# Side-chain edits to a minibinder for a fructose-family PTS IIA component

The target is the IIA component of a fructose-subfamily PTS system from Helcococcus kunzii.

Target sequence: MSIKELVDKKDIIFSDEITDKKDALYFLANHLYTNKVITDIDEFIKEVYRREEVGPTGFGKGVAIPHAKSNVVNETNLTILKLDKAIKWESIDSGDVNIIFLISVPEKNANQNHLRMLSKIAERLVDDEFISDLLKSNTSEEILKIL

Starting minibinder sequence: NKKKEEMKKDMEKILKEAAKNIGEKDFKKDLIKSLKKVKEKYGDEAKDLKDLLEEIKKVKNGEVMILLLLDFIYFEFN

Structure prediction before any mutation:
């Protein structure tokens, strides 16, 4: 299973108007809600912050991987948001974030596909060439080619 | 239940120790050994640790291993 198989083109999004983490998370949750991936925006956001109480979701190198398990999630989803300007995000390297990989998991299917998805994403992010390619990309088609 | 709570505490202890020892020569081997002990101690309560162990064995980067452990704790106990 590759990252490319986990994401639809409509879930690769670019924005030049988001200026902080809260706006980014609400933007992403609204996207998921509109696509019927989640049934409750505020409950979903609460679960994202609950995950962050265990430890930071900022991976470093300008990337964050926020994620939540919740009964308001109808299906496992990966959504990628690339920002024009970096925003503050709790990260292991104290750096700001340009690229967000949001992972949404239903309560009932939490442990199997989630770990494989996270493992694949995180191992790719170790590769600085992959990070560089992501930062150079300006379209969802370009992102899909790299995944 | 009391077994699940005790297992959570053991897993959180493993996480703390792993965070201190990242970069050590035998980090991966020691992490796997610790997780196998929890799996043996808790039996059916720890059945999902098989999935965590499988993924940890596939990766090379210690920080990725810590991220997987953090995520497992979140998904298993919350």
């Amino acid at each position: 299973m590759s990252i490319k198989e986990l994401v639809d083109k409509k879930d690769i999004i670019f924005s030049d108007e988001i200026t902080d983490k809260k706006d980014a998370l609400y933007f992403l949750a609204n996207h998921l809600y509109t696509n019927k991936v989640i049934t409750d925006i505020d409950e979903f956001i609460k679960e994202v912050y609950r995950r962050e109480e265990v430890g930071p979701t900022g991976f470093g190198k300008g990337v964050a991987i926020p994620h939540a398990k919740s009964n308001v999630v109808n299906e496992t989803n990966l959504t990628i948001l690339k920002l024009d300007k970096a925003i503050k995000w709790e990260s292991i390297d104290s750096g700001d974030v340009n690229i967000i990989f949001l992972i949404s998991v239903p309560e009932k299917n939490a442990n199997q596909n989630h770990l494989r998805m996270l493992s694949k994403i995180a191992e790719r992010l170790v590769d600085d060439e992959f990070i560089s390619d992501l930062l150079k990309s300006n379209t969802s088609e370009e992102i899909l080619k790299i995944l | 239940n009391k077994k699940k709570e005790e297992m959570k505490k053991d897993m959180e202890k493993i996480l703390k120790e792993a965070a201190k020892n990242i970069g050590e020569k035998d980090f991966k081997k020691d992490l796997i050994k610790s997780l196998k002990k929890v799996k043996e101690k808790y039996g059916d309560e720890a059945k999902d640790l098989k999935d965590l162990l499988e993924e940890i064995k596939k990766v090379k980067n210690g920080e990725v291993m810590i991220l997987l452990l953090l995520d497992f704790i979140y998904f298993e106990f919350n």

All structures and binding effects described here are computed rather than measured.

## 1. D48->F + L68->F

Following D48->F + L68->F, the complex with the target is predicted to be less stable. Binder D48, in helix 3, only grazes target N111, while L68, in helix 4, rests against target L118 and S119. The variant has no reliable docking position. A bulky ring may crowd the site of L68, but the edits cannot be judged separately. The starting design remains the baseline.

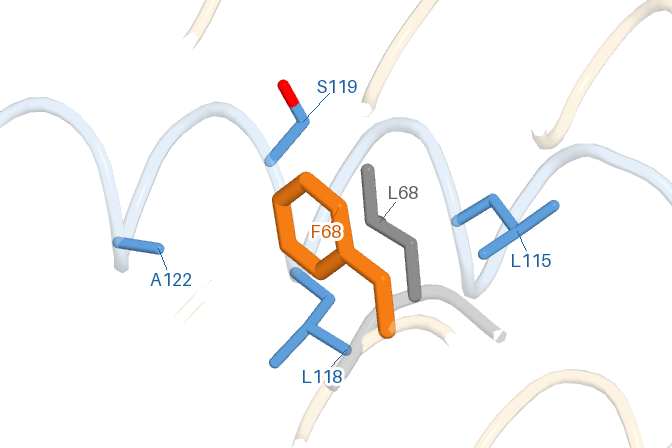
Binder L68->F near target L115, L118, S119 and A122, with the old side chain gray, the new one orange and target residues blue. Only one of the repeated predictions is pictured each time, with dashes for its possible hydrogen bonds; the text follows the consensus of the predictions, so the two can differ.

## 2. L52->R

L52->R, applied to this binder, yields predicted binding about equal to the baseline's. The leucine in helix 3 hardly reaches target L115, whereas arginine packs against it, presumably through its long hydrocarbon stem. Small gains and losses elsewhere accompany the change, which is not kept.

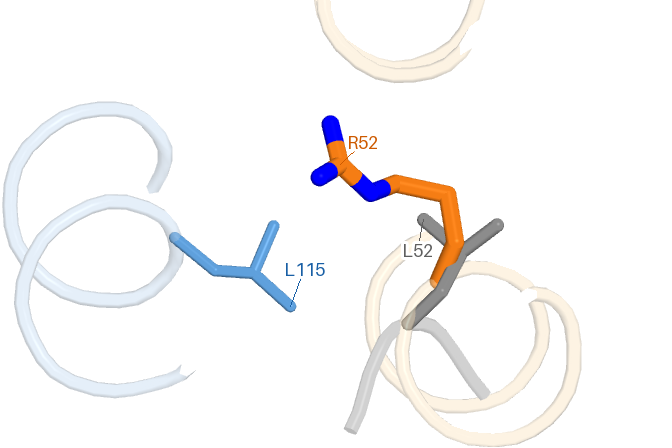
Binder L52->R beside target L115.

## 3. E55->D

Should E55->D be made, recognition of the target is expected to deteriorate sharply. From helix 3, the glutamate lies against target L115 and R116 and hydrogen-bonds to S119. With aspartate, no dependable pose is found. The charge is preserved but the chain is one carbon shorter, which suggests that reach matters here. The baseline stands.

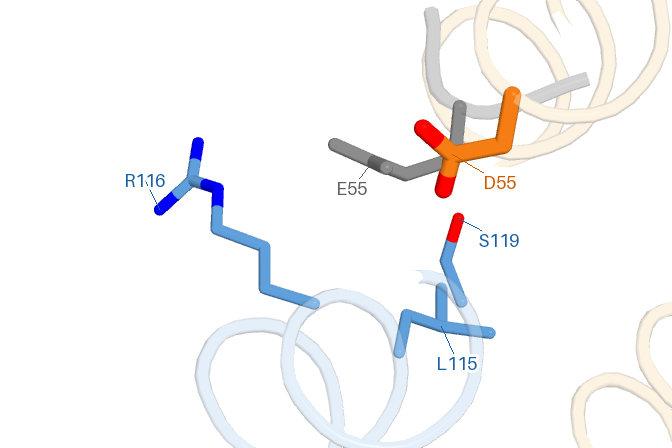
Binder E55->D with target L115, R116 and S119.

## 4. E55->L

Following E55->L, the modelled complex is less stable. Leucine packs against target L115 and S119, but cannot hydrogen-bond to the serine and no longer touches R116. Binder D71 also loses its hydrogen bond to target H114. A hydrophobic side chain seems to replace only part of what glutamate supplies, and E55 stays.

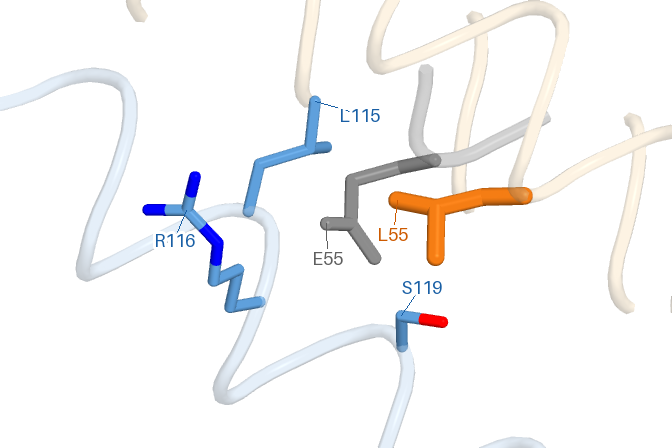
Binder E55->L with target L115, R116 and S119.

## 5. L67->I + D71->V

L67->I + D71->V yields a far looser binder in the prediction. In helix 4, L67 touches target L118, and D71 packs there too while hydrogen-bonding to target H67 and H114. The variant cannot be placed with confidence. Valine has no polar tip for the histidines, and both new residues branch close to the backbone, which tends to suit helices poorly. Either edit could be responsible, and both are dropped.

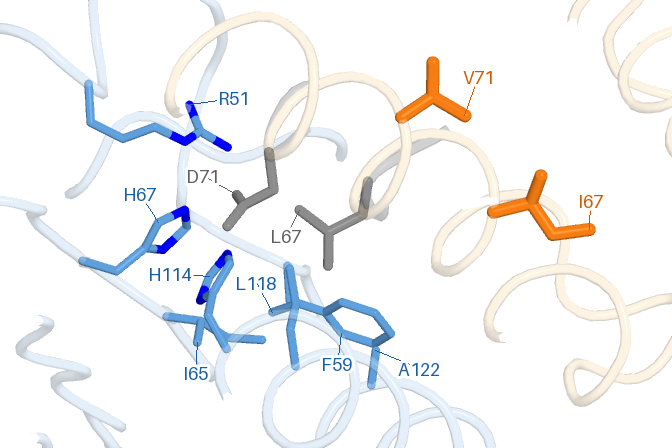
Binder L67->I + D71->V, laid onto the earlier design's pose, with target R51, F59, H67, H114 and L118.

## 6. Y74->L

Should Y74->L be made, predicted recognition will continue almost unaltered. This helix 4 tyrosine packs on target R51, V54 and A68 and hydrogen-bonds to E47 and the backbone of K69. Leucine retains only V54, while binder L52 gains contact with target L115. The tyrosine's polar bonds apparently add little overall, perhaps because water can replace them. The baseline keeps Y74.

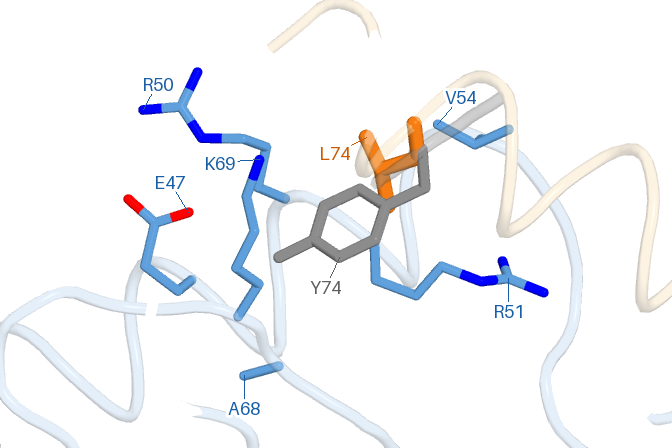
Binder Y74->L among target E47, R50, R51, V54, A68 and K69.

## 7. N61->Y + D71->N

Following N61->Y + D71->N, the computed complex is much less stable. Binder N61 sits in the loop before helix 4, against target V126, and D71 engages target H67 and H114. The pair enlarges the loop residue and removes the charge beside the histidines. No convincing pose remains to show which matters more, and neither is adopted.

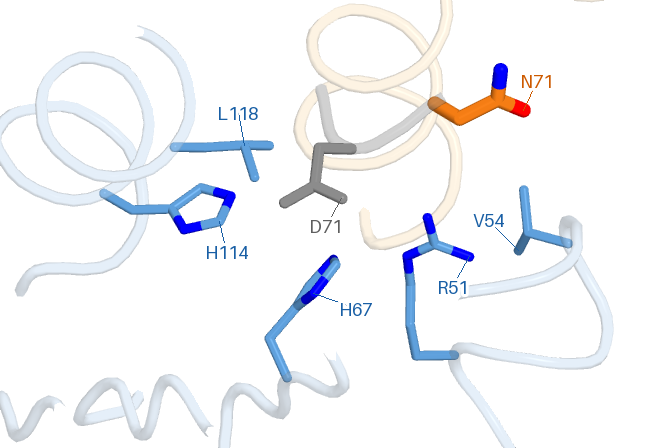
Binder D71->N, laid onto the earlier design's pose, near target R51, V54, H67, H114 and L118.

## 8. D48->N

D48->N yields a binder predicted to be roughly equivalent to the baseline. Aspartate brushes target N111, and asparagine brushes Q112 instead. Binder F75 also loses contact with target A68. A charge at this outlying position seems dispensable, and the baseline is unchanged.

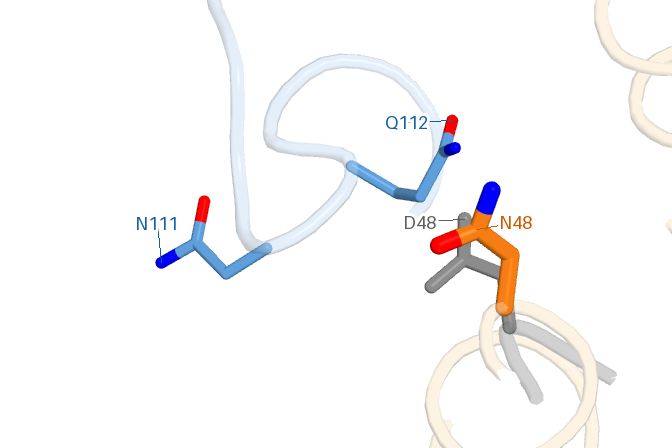
Binder D48->N near target N111 and Q112.

## 9. E55->N + V59->M

Should E55->N + V59->M be made, recognition is predicted to deteriorate greatly. Binder E55 normally bonds to target S119, and V59, in the following loop, leans on target E123. The variant finds no trustworthy pose. Asparagine is as short as the aspartate of round 3, so lost reach is a plausible cause, although methionine may contribute. Both edits are set aside.

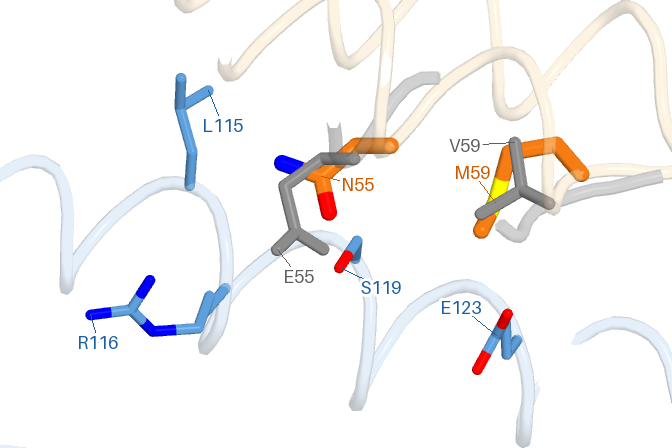
Binder E55->N + V59->M with target L115, R116, S119 and E123.

## 10. K60->D + D71->Q

Following K60->D + D71->Q, the predicted complex is far less stable, with its pose left uncertain. Binder K60, in the loop, has only a glancing contact with target E123, but aspartate there could repel that acid. Glutamine at 71 brings a longer, neutral group to the site at target H67 and H114. The effects are not separated, and the baseline holds.

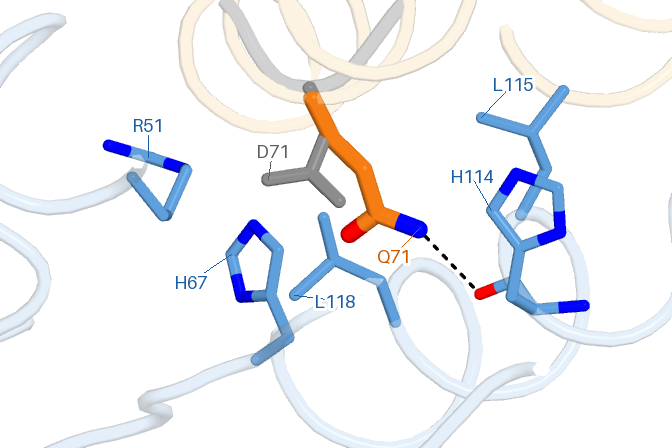
Binder D71->Q with target R51, H67, H114, L115 and L118.

## 11. D71->N + F72->I

D71->N + F72->I, applied to the baseline, yields much looser predicted binding. Binder F72, in helix 4, only skims target L115, next to the contacts of D71 with the target histidines. Losing both ring and charge leaves no well-defined pose. D71->N is shared with round 7, which casts suspicion on it without isolating it. The pair is discarded.

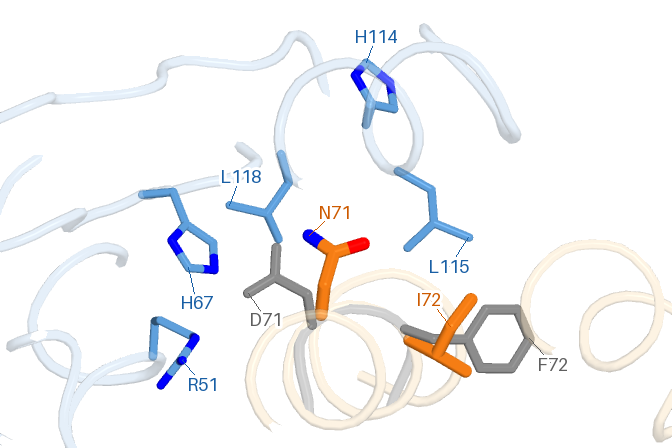
Binder D71->N + F72->I near target R51, H67, H114, L115 and L118.

## 12. D48->G + E76->R

Should D48->G + E76->R be made, modelled recognition will deteriorate. Binder E76, late in helix 4, hydrogen-bonds to target N111, which D48 lightly touches. Neither replacement keeps a steady contact, although binder Y74 now packs on target K69. The lost bond may explain the decline, as may glycine loosening helix 3. Neither edit is retained.

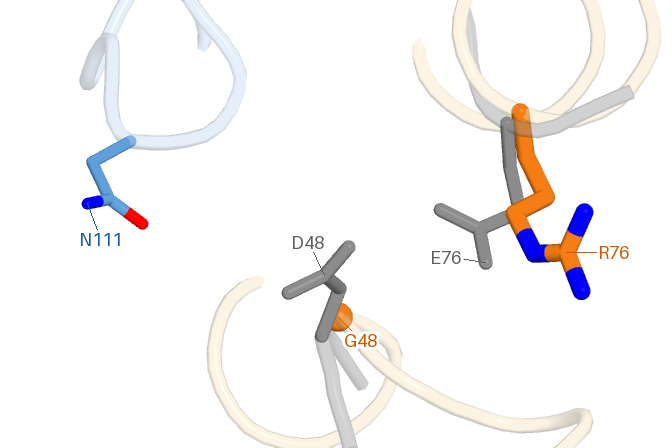
Binder D48->G + E76->R around target N111.

## 13. V64->I

Following V64->I, the complex is computed to be less stable. Valine, early in helix 4, sits against target A122, and isoleucine touches E123 and V126 as well. The added contacts do not explain the decline, though the extra carbon may strain a close fit. V64 remains.

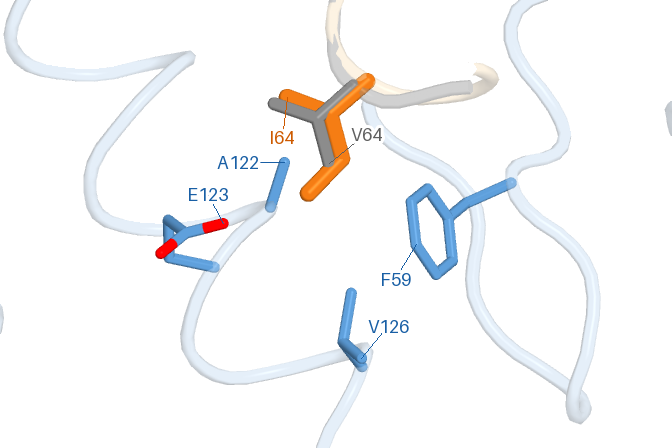
Binder V64->I with target F59, A122, E123 and V126.

## 14. L67->M

L67->M yields predicted binding on a par with the baseline. Flexible methionine keeps the leucine's contact with target L118 and extends to target F59 and I65. Meanwhile, binder D71 loses its hydrogen bond to target H114, so the changes may offset each other. The baseline keeps leucine.

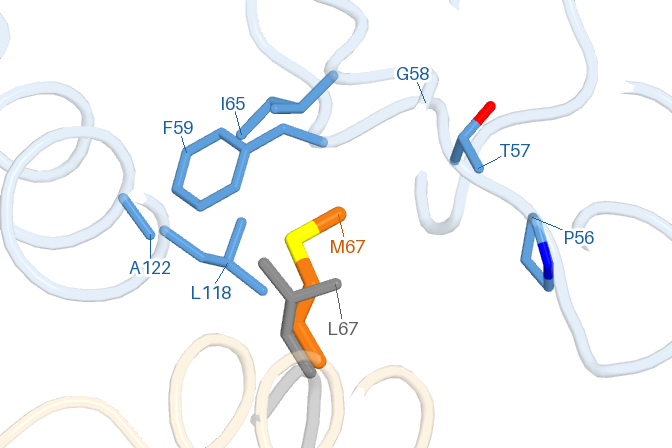
Binder L67->M near target F59, I65, L118 and A122.

## 15. D71->N

Should D71->N be made alone, recognition is expected to deteriorate. Asparagine keeps the hydrogen bond to target H67 and the contact with L118, but loses H114 and the packing against H67. Binder E55 gains a salt bridge to target R116 and L52 meets target L115, yet these do not compensate. The site appears to prefer a short acid to a matching amide. The steeper declines in rounds 7 and 11 suggest that the partner edits added to the cost. D71 stays.

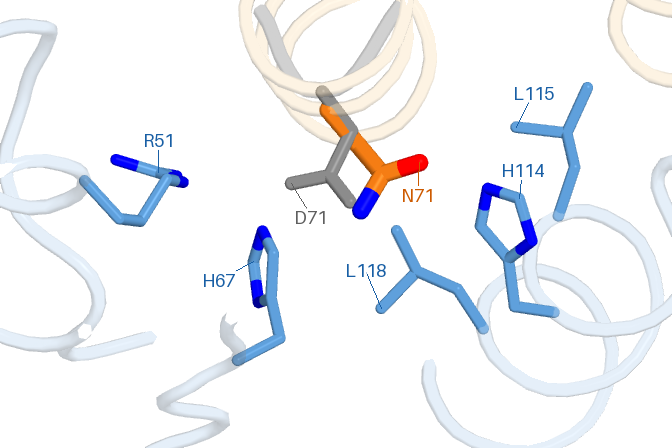
Binder D71->N with target R51, H67, H114, L115 and L118.

## 16. F75->I

Following F75->I, the complex is predicted to be more stable. The phenylalanine in helix 4 packs on target H67, A68, K69, V105 and H114. Isoleucine keeps H114 and the backbone hydrogen bond to K69, trading the other packing for A110 and N111. Binder F72 also settles against target N111, while Y74 leaves target A68. The smaller side chain may let this end of the helix seat better. This variant becomes the baseline.

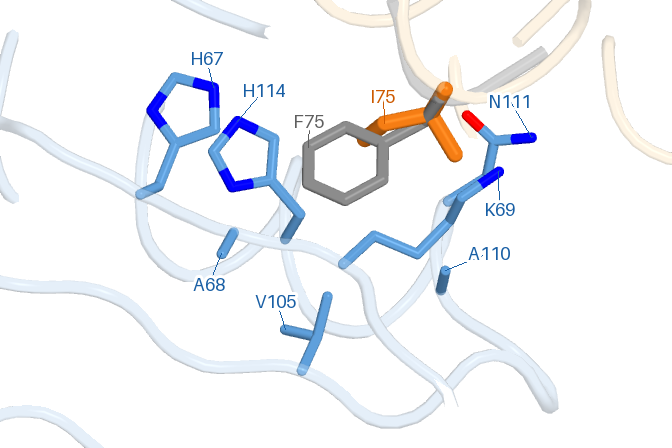
Binder F75->I among target H67, A68, K69, V105, A110, N111 and H114.

## 17. E55->K

E55->K, applied to the new baseline, yields a far looser binder by prediction. Glutamate's packing on target L115, R116 and S119 and its bond to the serine give way to an unresolved pose. Lysine is long enough, but probably suffers from bringing a positive charge near R116. Glutamate is retained.

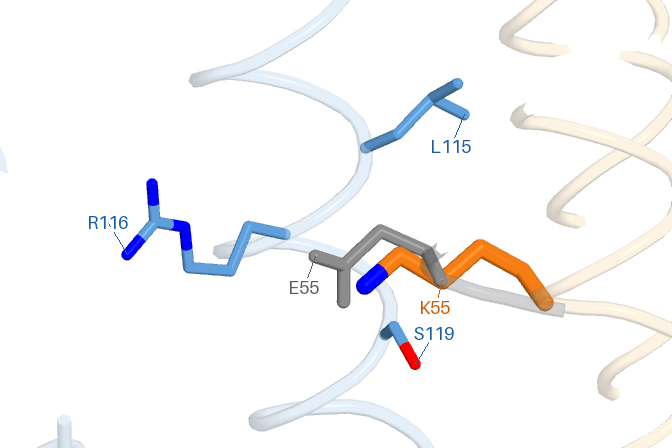
Binder E55->K with target L115, R116 and S119.

## 18. K16->E + I66->A

Should K16->E + I66->A be made, recognition is predicted to improve. Neither position 16, in helix 1, nor position 66, in helix 4, touches the target steadily before or after, and binder N78 loses a backbone hydrogen bond to target K69. The contacts do not account for the gain, which may arise within the binder's own fold. Both edits join F75->I in the baseline.

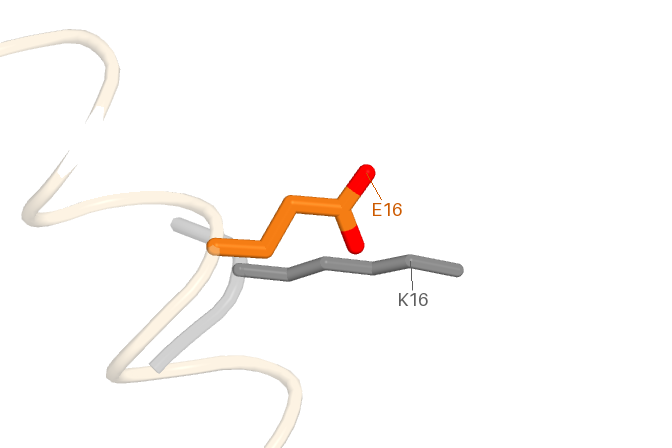
Binder K16->E, with no target residue close enough to be drawn.

## 19. E24->K + D51->T

Following E24->K + D51->T, the modelled complex is more stable. Binder position 24 lies in a loop and makes no steady target contact in either form. In helix 3, D51 packs on target Q112, and threonine adds L115, a natural partner for its methyl group. Binder N61 and V64 lose contacts with target E123. The new packing may help, but neither edit is tested alone. Both are carried forward.

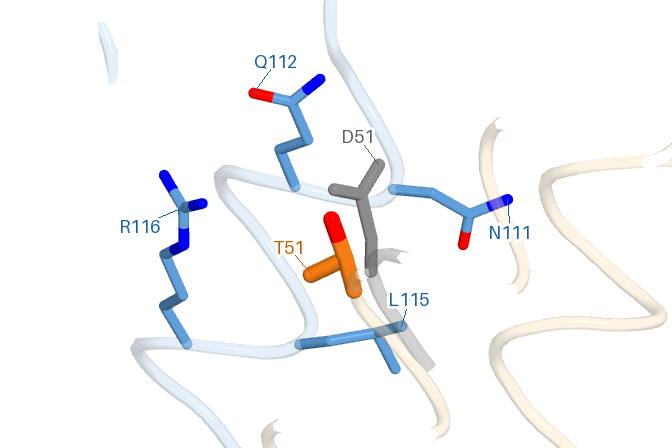
Binder D51->T with target N111, Q112, L115 and R116.

## The resulting design

The best design carries K16->E + E24->K + D51->T + I66->A + F75->I. It is predicted to bind far better than the starting design, with a confidently modelled interface.

Final sequence: NKKKEEMKKDMEKILEEAAKNIGKKDFKKDLIKSLKKVKEKYGDEAKDLKTLLEEIKKVKNGEVMALLLLDFIYIEFN

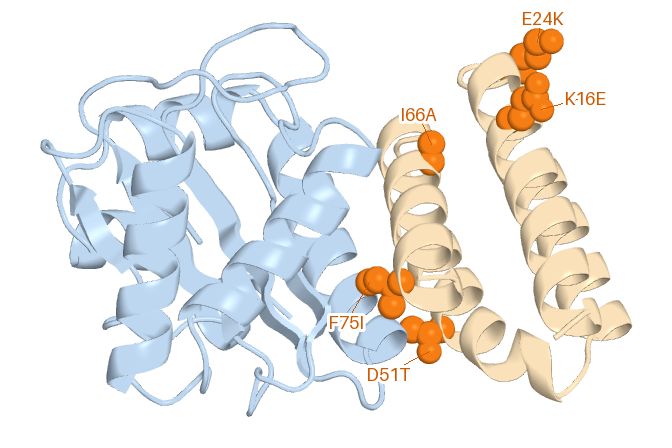
The whole final complex, with the target pale blue, the binder pale orange and side chains that differ from the start as orange spheres.

## What this target wants from a binder

The predictions favor a hydrophobic face from binder helices 3 and 4, with precisely placed acids. Position 55 calls for glutamate, which packs on target L115 and R116 and bonds to S119. Position 71 calls for aspartate, which in the final model packs on target H67, bonds to H114 and forms a salt bridge with R51.

Around these, moderately sized nonpolar side chains are favored: valine at 64 against target A122, leucine or methionine at 67 against L118, and isoleucine rather than phenylalanine at 75 against A110, N111 and H114. L68 against target L115, L118 and S119, T51 against Q112 and L115, and E76 bonded to N111 also fit, though their individual contributions are not isolated. Binder positions 48, 52 and 74 tolerate the single replacements tried.

The predictions argue against shortening E55, making it hydrophobic or reversing its charge, against neutralizing D71, and against enlarging V64. Added contact alone is an unreliable guide to predicted binding on this surface.